Reshaping a nanobody against an Aha1-like domain

The binder covers a surface of strands, helices and loops on its target, the Activator of Hsp90 ATPase homologue 1/2-like C-terminal domain-containing protein from Bacteroidota. All structures and outcomes here are computed, and none is confirmed by experiment.

Target: MSESMIINEKIAFKSNKKEVWNLLTDPGMTKKYMFGCAVLSDWNLGSSITWKGLTEGGDEIIYVKGRITEIIEGERVSFTMFDPNMGIEDKPENYINLTYTLEDSETGTILQLIQEGFEGVENAEKRYPSEEPIC

Starting nanobody: QVQLVESGGGLVQAGGSLRLSCGASGTIFSFPSMGWYRQASGKQRELVASIRSDGTTNYADSVKGRFTISRDNAKNTVYLQMNSLKPEDTAVYYCKARLNLGVARPPYWGQGTQVTVSS

The two are predicted to dock like this:
């Protein structure tokens, strides 16, 4: 059974789960790996989550906003995602879901990433599978 | 900083073979997807071949049966075996690695290696 608009990636890291969790949740680390975007959240169930960067003119901009829907510290986090700059209405139907799951491996950590919920979103086919970075 | 470094390009006669290599350094992760693109003078950069960490491959129609992509996940290295080369294969060949973190999908590109196929 296949889902036509689900992105499923596995990324192997040599680091342990605590270090990979920090890479995904610490603003300084996300700035390094996500084109200068810093993640901002209280990291609790129901908390807002935003990904903030700078425009070419040096102004702060929110590239991604959402809300945490599941979190088990060091293991798993799910959150909704919306790009407020795409010119579509900011309503629940236009958010997708992203889940990070960390598993130990013999050589470090496997990050499983699942993006889903594209089917109801405006411009879904343009976003999935996009090569262009949001950040 | 992540760096992709290509090697193995050069001048070869039509019908000959070359093997390109691309090593990734400066990363703490293994790329889910790596591949080769090429750009002939005056043309757009085009996909030649790609390979995922699970070994799944994709080839441009123009190179199927002549080129073989492979990778060594432990070394974060991708290879392109190019056989039965034609003058039309002349181009700068670029290594590309892809990372998808959901909120960011940074492409990483090498600087390119020239392949010239003489008639």
């Amino acid at each position: 059974m296949s889902e036509s608009m689900i992105i499923n990636e596995k990324i192997a890291f040599k680091s342990n789960k605590k270090e990979v969790w920090n890479l995904l949740t610490d603003p300084g680390m996300t700035k390094k790996y996500m084109f200068g975007c810093a993640v901002l959240s209280d990291w609790n169930l129901g908390s807002s989550i935003t990904w903030k960067g700078l425009t070419e003119g040096g102004d702060e901009i929110i590239y991604v906003k959402g809300r945490i829907t599941e979190i088990i510290e060091g293991e798993r986090v799910s959150f909704t995602m919306f790009d407020p700059n795409m010119g579509i209405e900011d309503k629940p139907e236009n958010y997708i879901n992203l889940t990070y799951t960390l598993e130990d491996s013999e050589t470090g950590t496997i990050l499983q990433l699942i993006q889903e919920g594209f089917e109801g979103v405006e411009n879904a086919e343009k976003r999935y599978p996009s090569e262009e970075p949001i950040c | 900083q992540v760096q992709l470094v290509e090697s193995g390009g050069g001048l070869v006669q039509a019908g000959g073979s070359l093997r390109l290599s691309c090593g990734a350094s400066g990363t703490i992760f293994s790329f889910p997807s790596m591949g080769w693109y090429r750009q002939a003078s005056g043309k757009q950069r085009e996909l030649v071949a790609s390979i995922r960490s699970d070994g799944t491959t994709n080839y441009a129609d123009s190179v199927k049966g002549r080129f073989t992509i492979s990778r060594d996940n432990a070394k974060n290295t991708v290879y392109l075996q190019m056989n039965s080369l034609k003058p039309e294969d002349t181009a700068v060949y670029y290594c590309k690695a892809r990372l998808n973190l959901g909120v960011a999908r940074p492409p990483y590109w090498g600087q390119g290696t020239q392949v010239t196929v003489s008639s």

Numbering is sequential along each chain, without an antibody scheme. Each trial makes substitutions in the best binder so far, the working design.

Trial 1. Problem: Binder S30 in CDR1 makes a backbone hydrogen bond with target A12, and P106 in CDR3 rests on target F35. Do S30N and P106A weaken or strengthen the predicted association? Solution: They strengthen it, and both are carried forward. The new residues keep those contacts, while binder I28 reaches target L23 and binder L101 reaches target I11. Removing proline may let CDR3 settle, but neither substitution is tested alone.

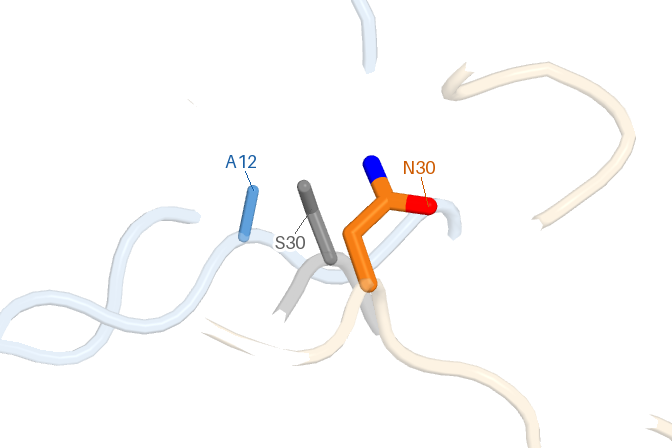
S30N is shown beside target A12, with the old side chain gray, the new one orange and target residues blue. Throughout, dashed lines are the polar contacts of just the one model drawn; a bond that most other predictions lack is treated as absent in the text.

Trial 2. Problem: Binder T27 has no stable contact, G102 grazes target Q115, V103 nestles among target M34, W51, V64, F79 and M81, and A104 touches target M34 and F35. Would T27G, G102Y, V103L and A104D disrupt predicted binding? Solution: Yes, severely. No reliable pose emerges, so crowding and misplaced charge in this nonpolar region are only possibilities.

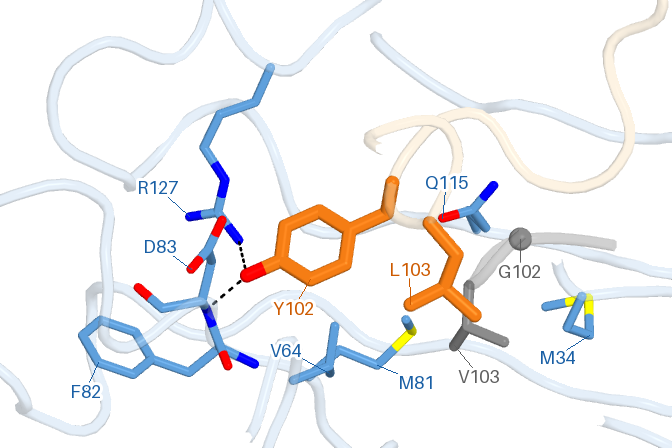
V103L and G102Y appear with target M34, V64, M81 and Q115.

Trial 3. Problem: Binder I28 touches target F13 and L23 and bonds to the target K14 backbone, while binder Y108 meets target F35. Would the I28L, Y108F variant be preferred over the working design? Solution: No, neither is predicted to bind better, so the working design stays. L28 lies against target L23 and Y33, and F108 keeps target F35, suggesting that the tyrosine hydroxyl matters little.

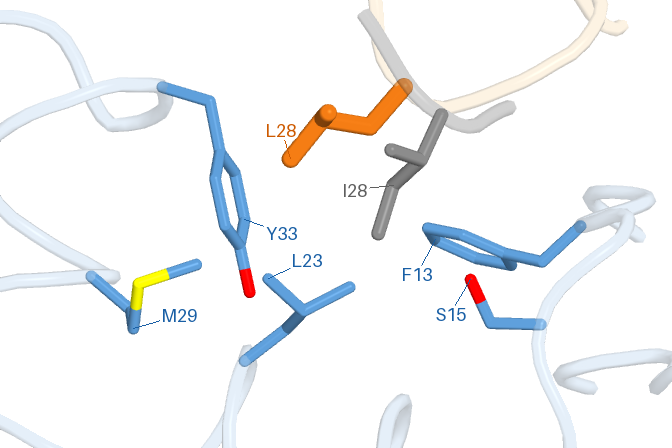
I28L appears with target F13, L23 and Y33.

Trial 4. Problem: Binder V103 occupies the hydrophobic pocket around target M34, W51 and F79. How should V103I rank against the working design in predicted binding? Solution: Below it. Isoleucine keeps most pocket contacts but loses target F79, and binder R98 and R105 lose hydrogen bonds to the target backbone at S130 and E132. In this setting, the extra carbon may unseat the loop.

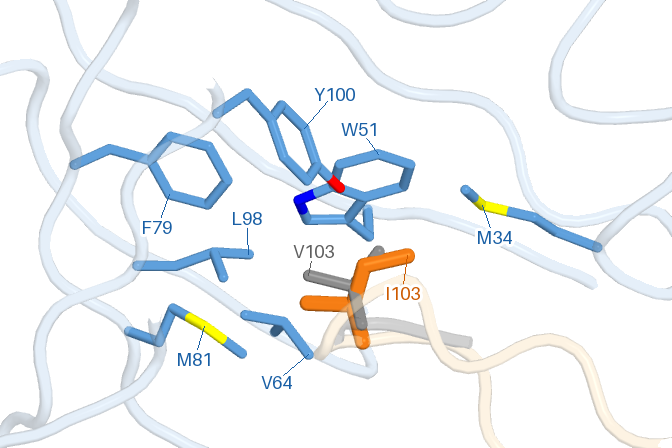
V103I appears with target M34, W51, V64 and F79.

Trial 5. Problem: Binder P32 touches target I11, T56 in CDR2 has no steady partner, L99 brushes target I11 and Y33, and V103 fills the pocket. Are P32L, T56I, L99F and V103I predicted to worsen binding? Solution: No, they improve it and enter the working design. F99 lies against target Y33 and M34, and I103 stays in the pocket, while L32 and I56 make no lasting contact. Binder V2 and T27 gain target F35, and T27 bonds to the target Y33 backbone, as binder I28 and F29 leave target F13. Since V103I alone is unfavorable, its companions probably offset it or change its fit.

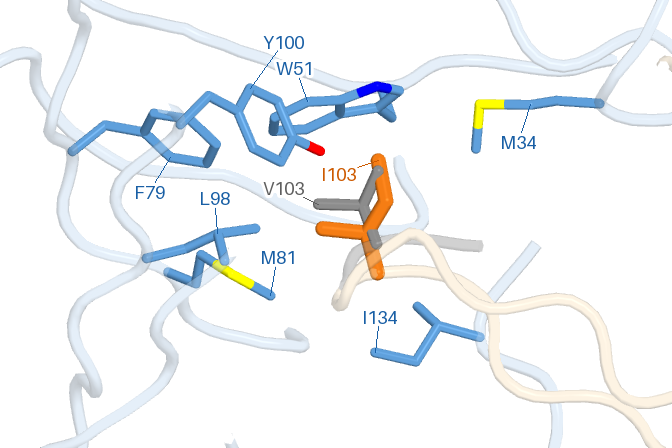
V103I appears with target M34, W51 and M81.

Trial 6. Problem: Binder F99 meets target Y33 and M34, as does L101, which also touches target L24 and bonds through its backbone to target Y100. How does predicted binding shift with F99Y and L101F? Solution: Sharply downward. Y99 adds a hydrogen bond to the target Y33 backbone, but F101 loses target M34 and the bond to target Y100. A ring may fit poorly where leucine sits, though either substitution could be responsible.

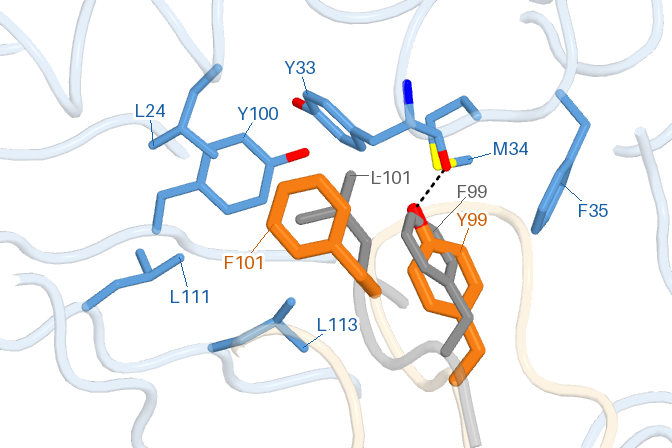
L101F and F99Y appear with target L24, Y33, M34 and Y100.

Trial 7. Problem: The backbone of binder G102 hydrogen-bonds to target Q115. Does G102T weaken or strengthen the modelled association? Solution: It weakens it. Threonine keeps that bond and adds contacts with target M34 and C135, but neighboring binder I103 loses target M34 and W51. A side chain here seems to cost pocket packing.

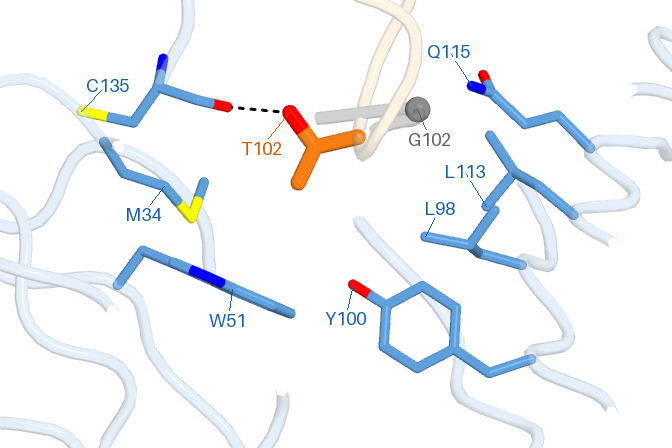
G102T appears with target M34, W51, Q115 and C135.

Trial 8. Problem: Binder T27 bonds to the target Y33 backbone and touches target F35, while G102 bonds to target Q115. Would T27V and G102S disrupt predicted binding? Solution: Yes, badly. S102 still bonds to target Q115, but V27 has no stable partner. Valine resembles threonine without the hydroxyl, so losing that group may add to the cost of replacing glycine.

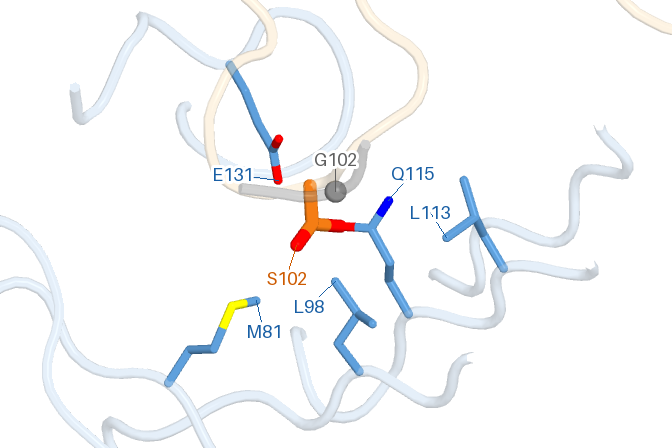
G102S appears with target L98, L113 and Q115.

Trial 9. Problem: Binder T27 and F99 both engage target Y33, S53 touches target I11, and I103 sits in the pocket. Would T27I, S53R, F99Y and I103L be preferred over the working design? Solution: No, the working design is predicted to bind far better. The pose moves: I27 meets target L23, R53 and Y99 bond to the target backbone at K10 and Y33, and L103 remains in the pocket. Binder N30 loses its bond to target A12, so the new bonds may not repay those displaced.

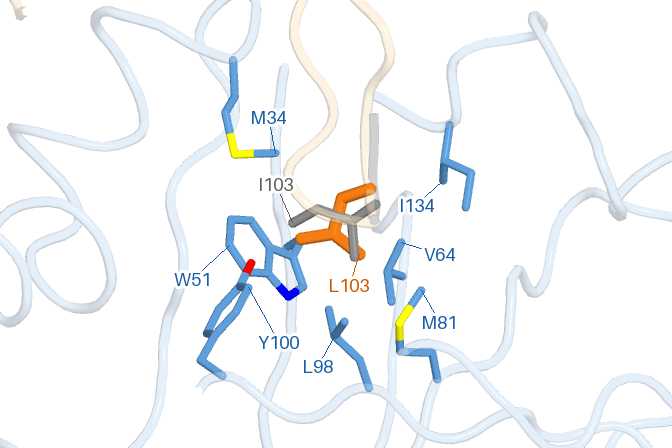
I103L appears with target M34, W51, V64 and M81.

Trial 10. Problem: Binder I103 holds the pocket, while N100, P107 and Y108 only skim target E9, E131 and F35, respectively. Where should N100H, I103L, P107A and Y108Q rank in predicted binding? Solution: Far below the working design. In a shifted pose, H100 bonds to target E9 and Q115, but L103 hardly reaches the pocket. Binder D54 also nears target E9, so like-charge repulsion may compound the lost packing.

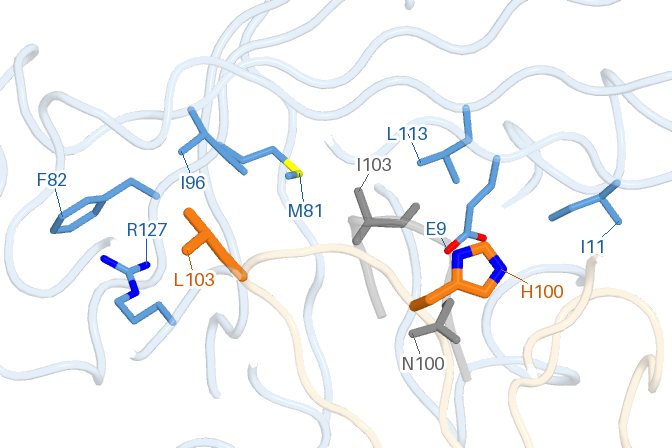
I103L and N100H appear with target E9 and M81, the old binder laid onto the new pose.

Trial 11. Problem: Binder G26 grazes target F35, T27 bonds to target Y33, N100 brushes target E9, and L101 meets target L24, Y33, M34 and Y100. Are G26L, T27F, N100V and L101Y expected to worsen binding? Solution: Yes, greatly. L26 finds no steady partner, F27 turns toward target L23, and V100 touches target E9. Y101 bonds to target Y100 but leaves target L24, Y33 and M34, perhaps because its polar ring suits that nonpolar recess poorly.

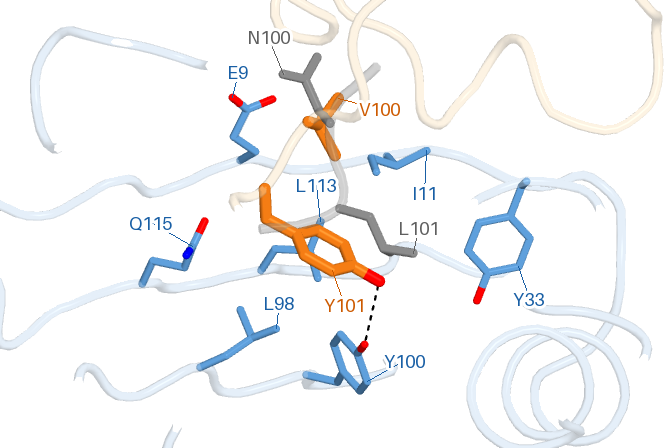
L101Y and N100V appear with target E9, Y33 and Y100.

Trial 12. Problem: Binder F31 lies among target I11, F13 and Y33, and R105 touches target I7. How does predicted binding shift with F31P and R105Q? Solution: Steeply downward, with no trustworthy pose. Proline removes an aromatic ring and constrains the CDR1 backbone, a plausible cause that cannot be separated from the loss of arginine.

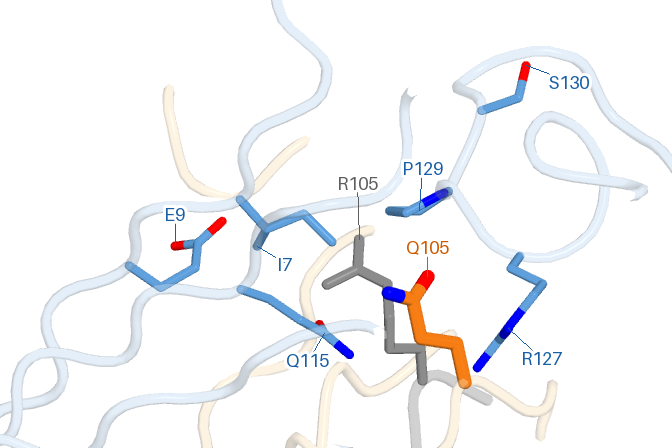
R105Q appears with target I7, E9 and Q115.

Trial 13. Problem: Binder F31 touches target I11, F13 and Y33, G102 bonds to target Q115, and R52 and Y108 skim target K10 and F35. Do F31L, R52N, G102S and Y108H weaken or strengthen the predicted association? Solution: They weaken it greatly. The pose changes, with N52 bonding to target E9, S102 keeping target Q115 and H108 meeting target F35. However, L31 loses target I11, binder L101 loses its bond to target Y100, and binder D54 approaches the like-charged target E9, all possible costs.

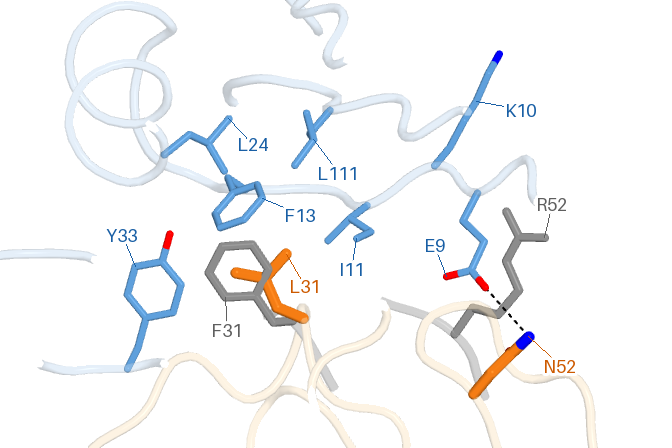
F31L and R52N appear with target E9, I11, F13 and Y33.

Trial 14. Problem: Binder S53 in CDR2 rests against target I11. Would S53F disrupt predicted binding? Solution: Yes, severely. F53 meets target A12, and binder I28 and F29 return to target F13, but binder V2 and T27 lose target F35. The bulky ring appears to push the binder into a poorer seating.

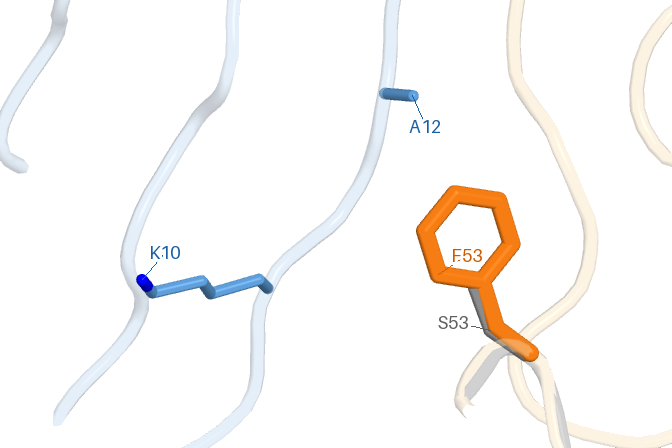
S53F appears with target K10 and A12, the old binder laid onto the new pose.

Trial 15. Problem: Binder S53 again starts against target I11. Would S53G be preferred over the working design? Solution: Yes, it is predicted to bind better and is kept. G53 forms a backbone-to-backbone hydrogen bond with target A12. Without a side chain, CDR2 can probably approach this strand more closely.

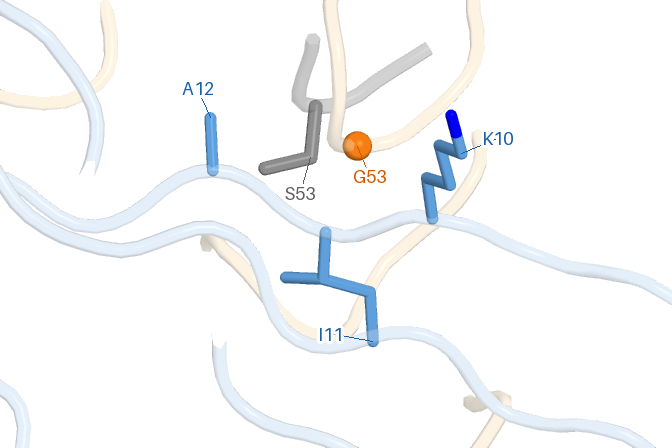
S53G appears with target K10, I11 and A12.

Trial 16. Problem: Binder G26 grazes target F35, I28 touches target L23 and Y33, and N30 and L101 bond to target A12 and Y100, respectively. How should G26S, I28L, N30V and L101Y rank in predicted binding? Solution: Far below the working design. No dependable pose remains to explain why, though valine cannot supply asparagine's side-chain hydrogen bond and tyrosine may crowd leucine's place.

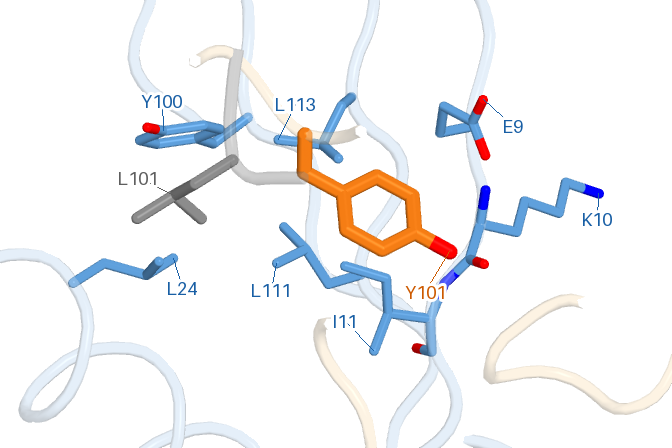
L101Y appears with target L24, Y100 and L113, the variant laid onto the earlier design's pose.

Trial 17. Problem: Binder T27, D54, L101 and R105 hydrogen-bond to target Y33, K10, Y100 and Q115, respectively. Are T27V, D54E, L101Y and R105E expected to worsen binding? Solution: Yes, by a wide margin, and the pose is too uncertain to assign a cause. Besides disturbing these bonding positions, the variant reverses a charge facing an acidic part of the target.

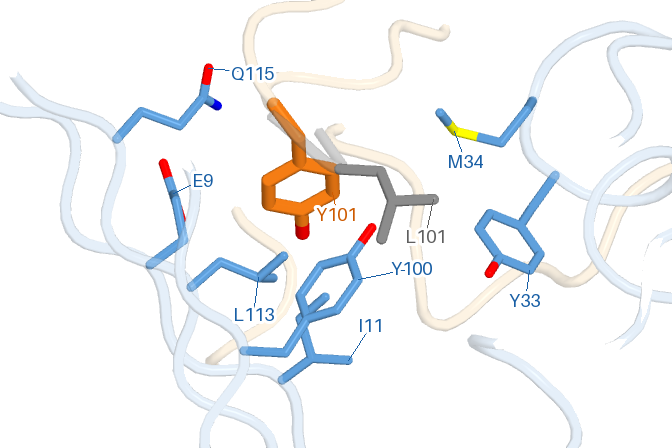
L101Y appears with target Y33, M34 and Y100.

The best design comes from trial 15 and carries S30N, P32L, S53G, T56I, L99F, V103I and P106A. It has a confidently modelled interface and is predicted to bind far better than the start.

Final nanobody: QVQLVESGGGLVQAGGSLRLSCGASGTIFNFLSMGWYRQASGKQRELVASIRGDGITNYADSVKGRFTISRDNAKNTVYLQMNSLKPEDTAVYYCKARFNLGIARAPYWGQGTQVTVSS

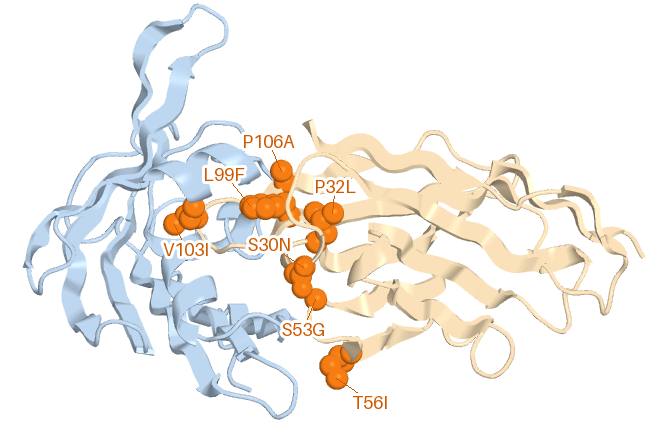
The final complex shows the target in pale blue, the binder in pale orange and the changed side chains as orange spheres.

What does this target want? The predictions favor hydrophobic binder residues around target Y33 and M34: phenylalanine at 31 and 99, leucine at 101, and a branched aliphatic side chain at 103, where the fit of isoleucine seems to depend on other positions. They favor glycine at binder 53 and 102, whose backbones bond to target A12 and Q115. Binder T27, N30 and D54 add hydrogen bonds to the target backbone, and K96 and R98 form salt bridges with target E131.

The clearest things to avoid, judged from single substitutions, are bulk at binder 53 and threonine at 102. Rings at binder 101, replacements of T27 and acidic groups near target E9 also accompany poor predictions, though always alongside other changes. Throughout, extra hydrogen bonds seem a poor trade for lost hydrophobic packing.